The target was a type II toxin-antitoxin system HicA family toxin from a Planctomycetota bacterium.

Target sequence: MSKGRGIPSLKLRSILKVLTAAGFIPLRTRGSHTFFHHPDCRRLTVSLHPSAEAGPPIVKKIIRDAGLTEAQFLELL

Starting nanobody, numbered sequentially along the chain: QVQLQESGGGLVQAGSSLRLACAATGSDYEILITGWYRQAPGKQRGMVAIITNSGKALYADSVKGRFTISRDNAKNTVYLQMNSLKPEDTATYYCHAFMLGKSDDSDDFEVYWGQGTQVTVSS

Backbone model:
Amino acid sequence: MSKGRGIPSLKLRSILKVLTAAGFIPLRTRGSHTFFHHPDCRRLTVSLHPSAEAGPPIVKKIIRDAGLTEAQFLELL
Amino acid sequence: QVQLQESGGGLVQAGSSLRLACAATGSDYEILITGWYRQAPGKQRGMVAIITNSGKALYADSVKGRFTISRDNAKNTVYLQMNSLKPEDTATYYCHAFMLGKSDDSDDFEVYWGQGTQVTVSS
Repeated sequence: MSKGRGIPSLKLRSILKVLTAAGFIPLRTRGSHTFFHHPDCRRLTVSLHPSAEAGPPIVKKIIRDAGLTEAQFLELL
Repeated sequence: QVQLQESGGGLVQAGSSLRLACAATGSDYEILITGWYRQAPGKQRGMVAIITNSGKALYADSVKGRFTISRDNAKNTVYLQMNSLKPEDTATYYCHAFMLGKSDDSDDFEVYWGQGTQVTVSS
């Protein structure tokens, strides 16, 4: 069983690309908050400045909130 | 300044086809056109079709099998081919995009909507 399978720290740019590849579309921004909608009615808010990195715990929360597995997320990266 | 240019709407009879196009201009930024939304009178804006950077497409159930979204990377243009149009497809269609800064030191991230193009399908 592999440990540290590599949820990396990521910049918002990379997170946006994965979320849009998974069907989450950023519809509006307000300050550091980006609001995503999915066609299947899922919704997600990510709170990051554009230049900031999210560490692994924050990235893992975003993955969970998006309804993805970590493997699915990594495949879209 | 980023500009989204939409074209291809019009008035057609049911069963007809239309092709919408959305192109981005704005040379200093990476612009990702993600797809099309539509809004009928008295309704909220809803997703029609989205396309990813890799060309993967997602569709609203009401348009699956009739509409096809595609991307021409050379022209930075996204197309929506709308076949077998129905009166319930009548709406203003809006192109959606977001802008990513050219470098990591940029704070520029913005959501863009086109001005809207009218599609009217008569029975």

Every structure and every effect on binding described here was predicted by computation rather than measured.

The first mutant combined two swaps in the binder, N53->R in CDR2 and F98->L in CDR3, and its predicted affinity was lower than that of the start. One swap added a positive charge and the other removed an aromatic ring. Neither design could be placed reliably on the target, so contacts could not explain the loss, and neither swap could be blamed alone.

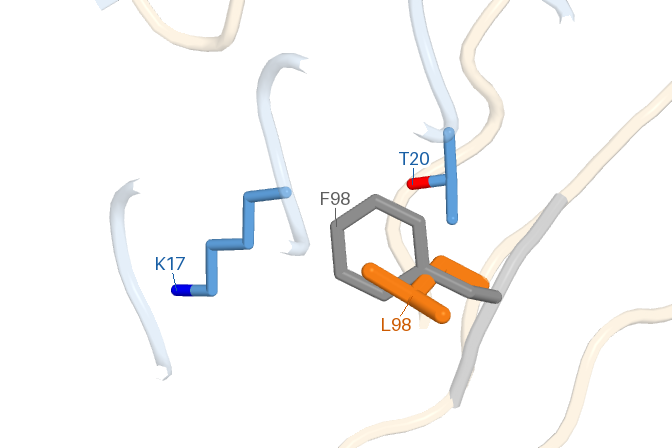
F98->L near target K17 and T20, with the old binder laid onto the new pose; in all close-ups the old side chain is gray, the new one orange and target residues blue. Each close-up shows one of several predicted models, with close polar atoms joined by dashes; the description keeps to bonds found in a majority of the models.

With E30->Q in CDR1, predicted binding was essentially unchanged. Glutamine kept the length of glutamate while dropping its negative charge. The binding mode remained uncertain, so this said little about whether the charge could be useful, and the starting design stayed the running best.

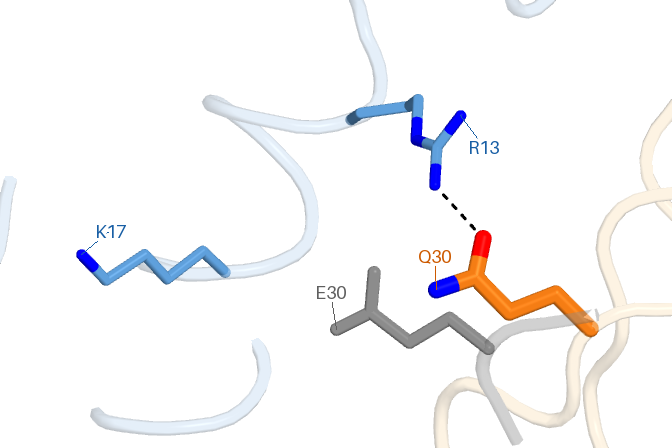
E30->Q, shown with target R13 and K17.

L100->P in CDR3 gave a poorer predicted binder. Proline restricts the backbone and offers less hydrophobic reach than leucine. Either effect might have mattered, but there was no dependable model of the complex before or after the swap to tell them apart. The leucine was retained.

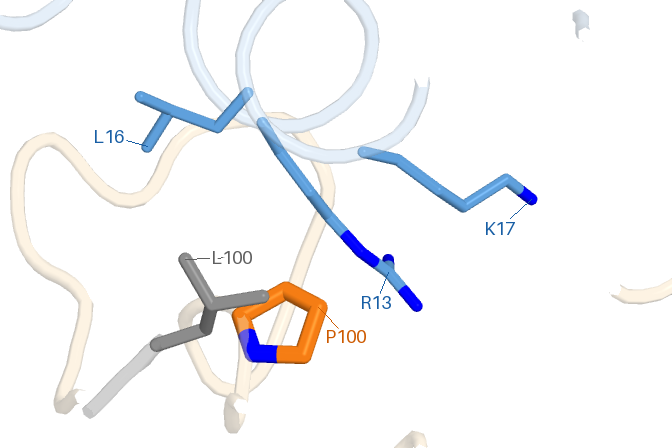
L100->P beside target R13, L16 and K17.

The CDR1 swap T34->N left predicted affinity about where it was. It exchanged a small, branched side chain bearing a hydroxyl for a polar amide. The binder still had no well-defined position on the target, and the swap was not carried forward.

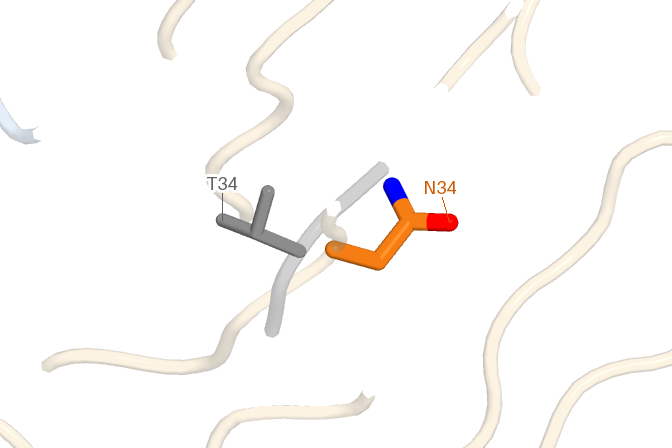
T34->N, with the old binder laid onto the new pose and no target residue near enough to draw.

Together, D104->Y and D107->W in CDR3 were predicted to diminish binding. Both replaced a small acidic side chain with a large aromatic one. Such rings can bury a lot of surface when they find a matching site, but this mutant docked no more convincingly than the start. The cause of the loss stayed unresolved, and both aspartates were kept.

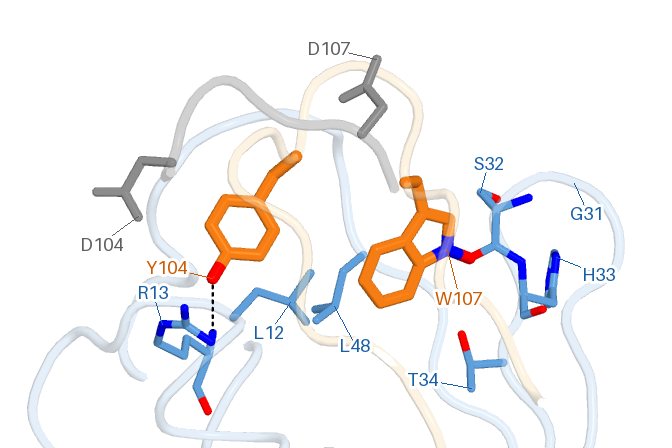
D104->Y and D107->W among target L12, R13, G31 to T34 and L48, with the old binder laid onto the new pose.

Pairing S54->V in CDR2 with L100->I in CDR3 improved predicted binding. The complex now had a pose that could be interpreted: binder I100 rested against target R13, while V54 made no consistent contact. Arginine has a hydrocarbon stem beneath its charged tip, and this may have suited the branched isoleucine. Although I100 had the more direct role, the swaps were never separated, so the credit belonged to the pair. This mutant became the running best.

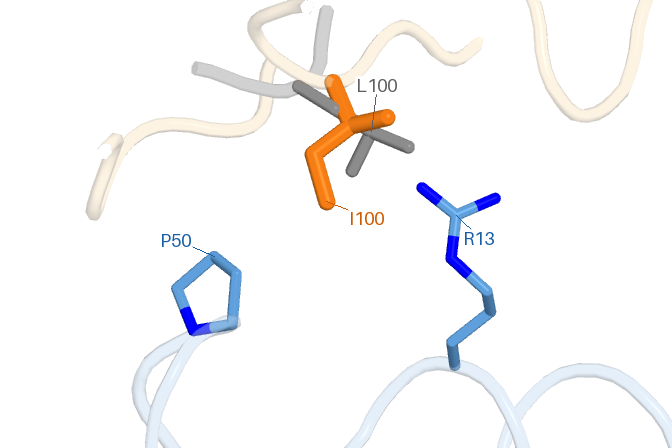
L100->I near target R13 and P50, with the old binder superimposed on the new pose.

Predicted affinity was higher with L58->F in CDR2. The leucine had made no lasting contact, whereas the phenylalanine lay against target G23, H38 and P39. A flat ring plausibly suited this patch, since glycine leaves the backbone accessible and histidine and proline offer rings of their own.

The rest of the interface shifted too. Binder I33 gained contact with target G23, binder I50 with target P39, and binder F98 with target T20. Meanwhile, target P26, T29 and R28 lost their contacts with binder I33, F109 and V111, respectively. The gain may therefore have reflected a reseating of the binder as well as the ring itself. F58 joined the running best.

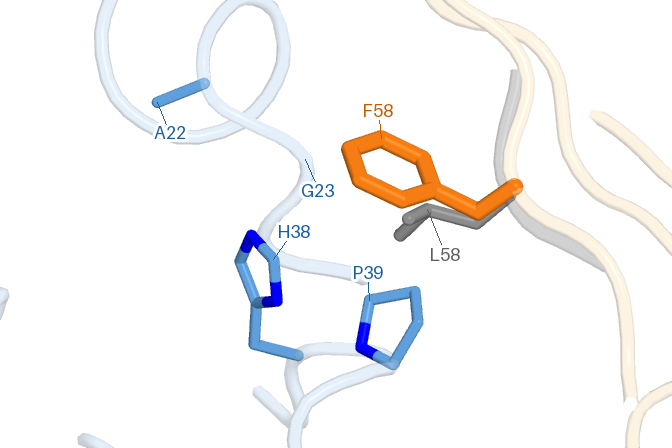
L58->F with target A22, G23, H38 and P39, the old binder laid onto the new pose.

A mutant carrying E30->G in CDR1 and D107->Y in CDR3 showed no clear change in predicted binding. Binder E30 had only grazed target K17, and glycine made no regular contact. At position 107, tyrosine kept the aspartate's contact with target P50 and also reached target L12 and R13. Elsewhere, binder F58 picked up target A22, but binder L32 and F98 both lost target L16, and binder I33 lost target G23. The new packing may simply have been offset by the packing given up. Neither swap was kept.

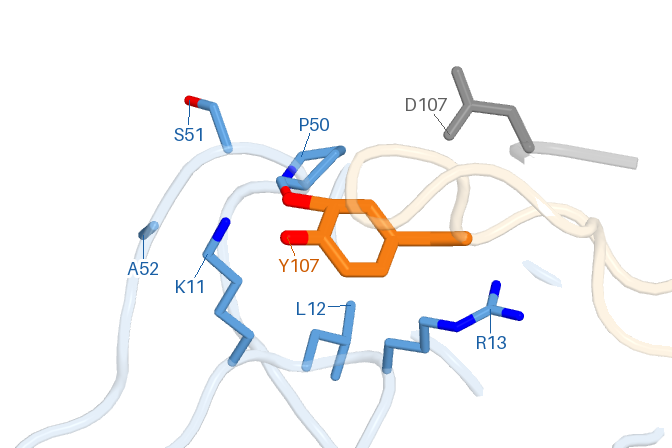
D107->Y near target K11 to R13 and P50 to A52, with the old binder overlaid on the new pose.

D104->L in CDR3 also left predicted binding about the same. The aspartate had brushed target K11 and R13, and the leucine found no stable partner. Those glancing contacts with basic residues apparently contributed little, and a hydrophobic side chain offered nothing extra, so D104 stayed.

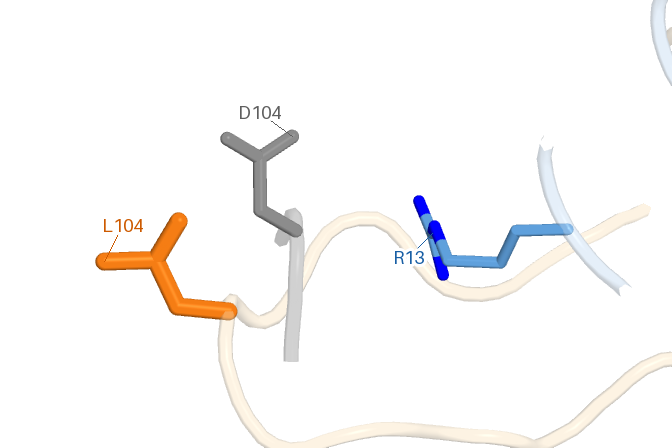
D104->L, shown with target R13.

N53->K in CDR2 was predicted to boost binding. The local contacts did not explain why: asparagine had only skimmed target A21, and lysine did not engage the target consistently. Farther away, the binder's framework residue W113 came to rest on target L27, while binder V54 lost a contact it had by then made with target A21. A small change in how the binder sat was one possible cause. K53 was carried into the running best.

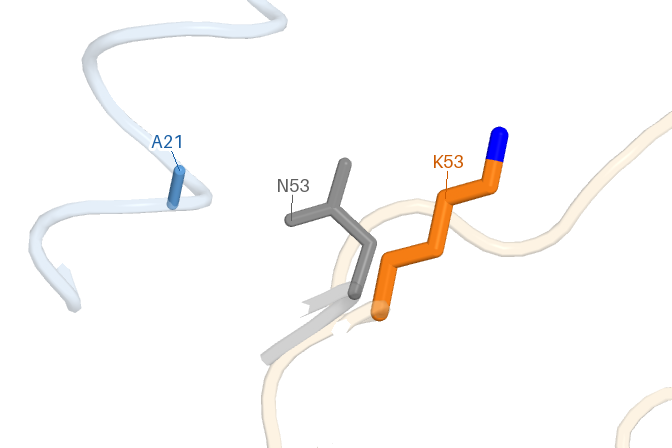
N53->K, shown with target A21.

Predicted affinity held roughly steady after D107->N in CDR3. Asparagine is nearly the same shape as aspartate but uncharged, and both sat against target P50 and S51. This suggested that the negative charge was not essential beside that target loop. The running best kept its aspartate.

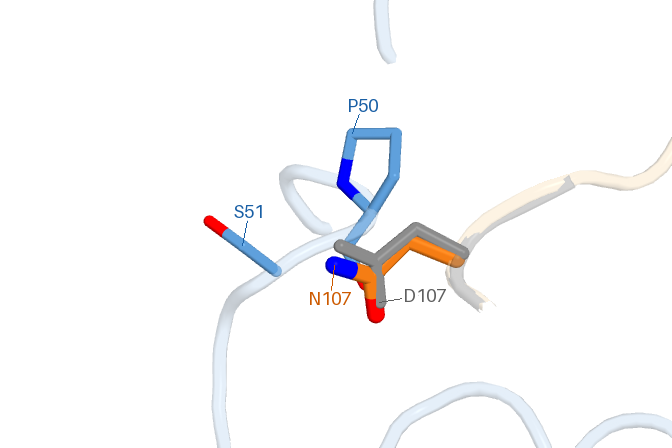
D107->N beside target P50 and S51.

The mutant with G101->P in CDR3 was a poorer predicted binder. The backbone hydrogen bond from this position to target R13 survived, but binder D107 no longer nestled against target S51. Glycine can adopt backbone angles closed to proline, so the swap may have strained the loop and disturbed residues farther along it. G101 was retained.

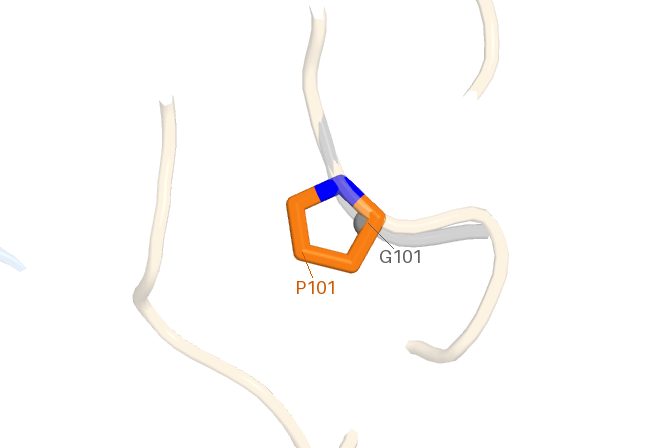
G101->P, with no target residue close enough to be drawn.

F109->H in CDR3 produced a better predicted binder. Phenylalanine had touched target L12, L16 and P50, whereas histidine kept only L16. Binder D107 also lost its packing against target S51, while binder H96 gained contact with target L27. The smaller, more polar ring may have let CDR3 settle more comfortably, although the contacts did not establish this. A side chain that touched less of the target could evidently still belong to the favored design, and this mutant became the running best.

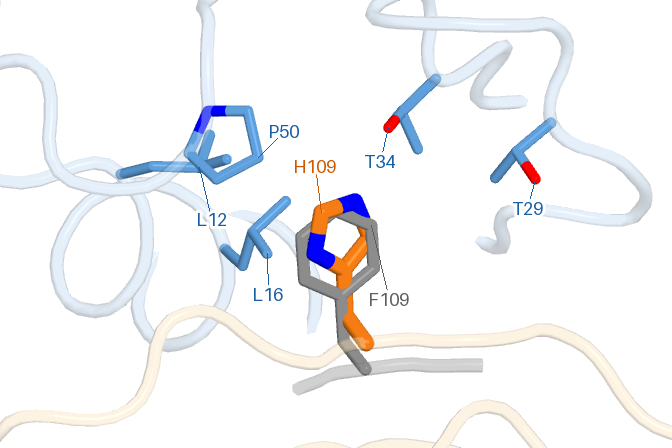
F109->H among target L12, L16, T29, T34 and P50.

Lengthening an acidic CDR3 side chain with D104->E made no appreciable difference to predicted binding. Aspartate had only just reached target R13, and the longer glutamate formed a salt bridge with it. However, the salt bridge that binder E30 by now made with target K17 disappeared. One charge pair seemed to have been traded for another on the same target helix, and the swap was not adopted.

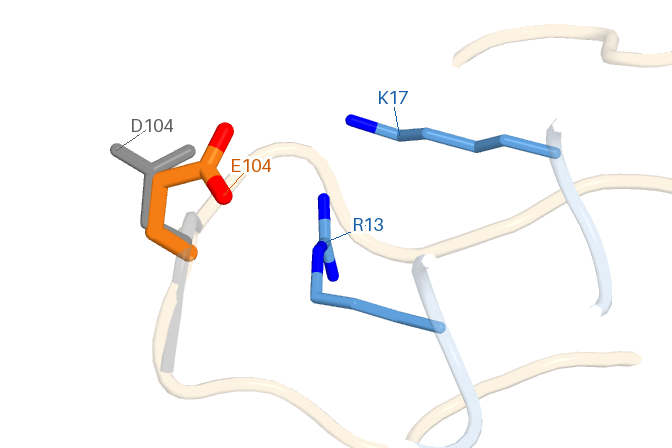
D104->E near target R13 and K17.

Predicted binding was reduced by I33->L in CDR1. Isoleucine had fitted against target T20, G23 and I25; leucine kept T20 and I25 but lost G23. Binder H96 also came away from target L27. The two side chains have the same size and similar hydrophobicity, so the result pointed to shape, with branching close to the backbone apparently fitting better. I33 stayed.

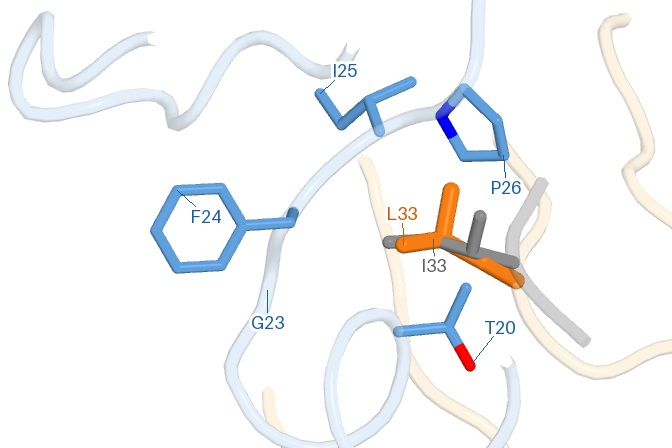
I33->L with target T20, G23, F24, I25 and P26.

D107->N was tried again, now in the CDR3 that carried H109, and predicted affinity was once more about the same. Here aspartate had hydrogen-bonded to the backbone of target R13 and S51 while leaning on target P50. Asparagine stayed against P50 and hydrogen-bonded to that residue's backbone instead. The position seemed able to use alternative polar partners at little cost, and the running best was left as it was.

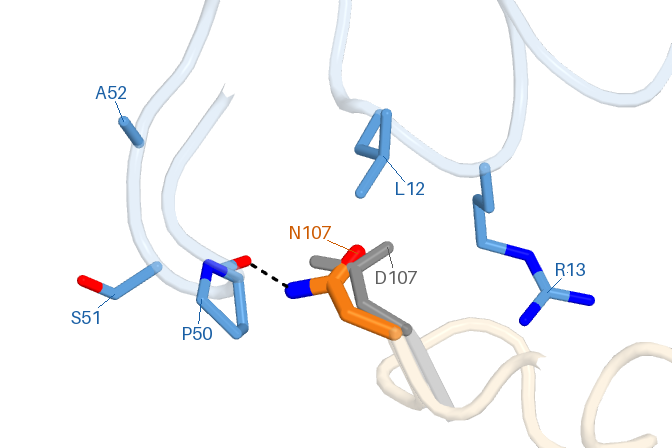
D107->N among target L12, R13, P50, S51 and A52.

The nearby swap D105->N was neutral for predicted binding. The aspartate had no persistent target contact, and the asparagine made only a faint one with target K11. Binder T52 lost its contact with target A21, with no evident net penalty. Position 105 appeared to lie at the fringe of the interface, and the swap was set aside.

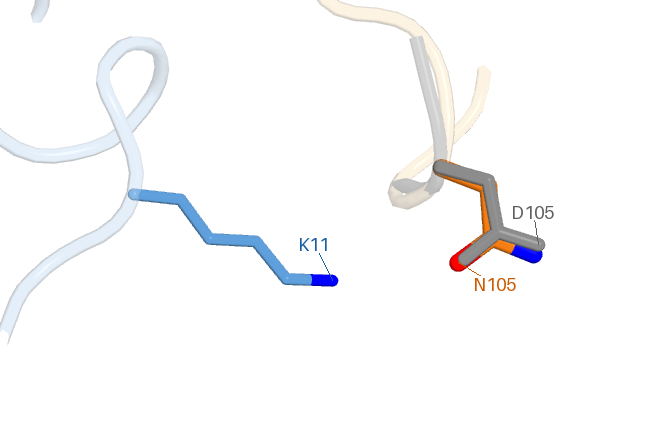
D105->N, shown with target K11.

With L32->I in CDR1, predicted affinity was far lower. Leucine had spanned L16, K17 and T20 on the target helix, but isoleucine reached only T20. The salt bridge between binder E30 and target K17 was also lost, as were the contacts of binder I33 with target G23 and binder I50 with target P39. Leucine branches farther from the backbone, and that shape probably let it lie along the helix and steady the surrounding interface. The swap was rejected.

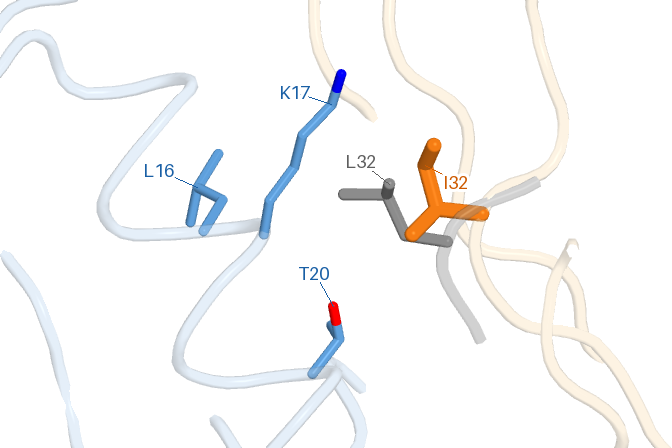
L32->I beside target L16, K17 and T20.

The best design overall carried N53->K, S54->V, L58->F, L100->I and F109->H. It was a far better predicted binder than the start, and its interface was modelled with confidence.

Final sequence: QVQLQESGGGLVQAGSSLRLACAATGSDYEILITGWYRQAPGKQRGMVAIITKVGKAFYADSVKGRFTISRDNAKNTVYLQMNSLKPEDTATYYCHAFMIGKSDDSDDHEVYWGQGTQVTVSS

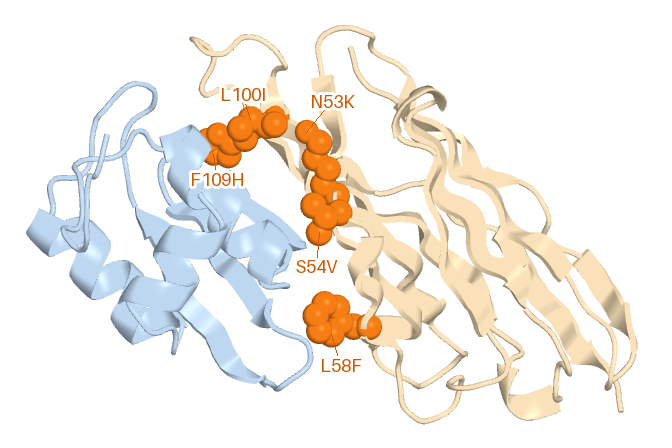
The whole final complex, with the target in pale blue, the binder in pale orange and the side chains that differ from the start as orange spheres.

The predictions favored a binder that covered the target helix from R13 to A21, the strand from I25 to R28 and the patch around P39 with closely fitted, mostly hydrophobic side chains. In CDR1 they preferred leucine at 32 against target L16, K17 and T20, and isoleucine at 33 against target T20, G23 and I25. In CDR2 they preferred an aromatic ring at 58 against target G23, H38 and P39, with binder M47 and I50 also meeting P39. Histidine did better than phenylalanine at binder position 109, beside target L16. Binder K53 was favored without a direct contact, and V54 and I100 were supported only as a pair.

In the final model, binder F98 bridged the target helix and strand, while binder Y37, H96, V111 and W113 gathered around target L27. Target R13 was held by the side chain of binder I100 and by backbone hydrogen bonds from binder G101, S103 and S106. Binder E30 paired with target K17, and binder D107 supplied a small polar side chain near target P50 and S51, where asparagine served about as well. Many of these positions were never varied alone, so their roles rested mainly on the modelled structure.

The predictions argued most strongly against isoleucine at binder position 32, and also against leucine at 33 and proline at 100 or 101. N53->R with F98->L, and D104->Y with D107->W, were disfavored as pairs in the starting design. Adjusting the binder's acidic residues at 104, 105 and 107 brought no predicted gain. Overall, the models rewarded the exact shape of the packing side chains more than changes of charge along CDR3.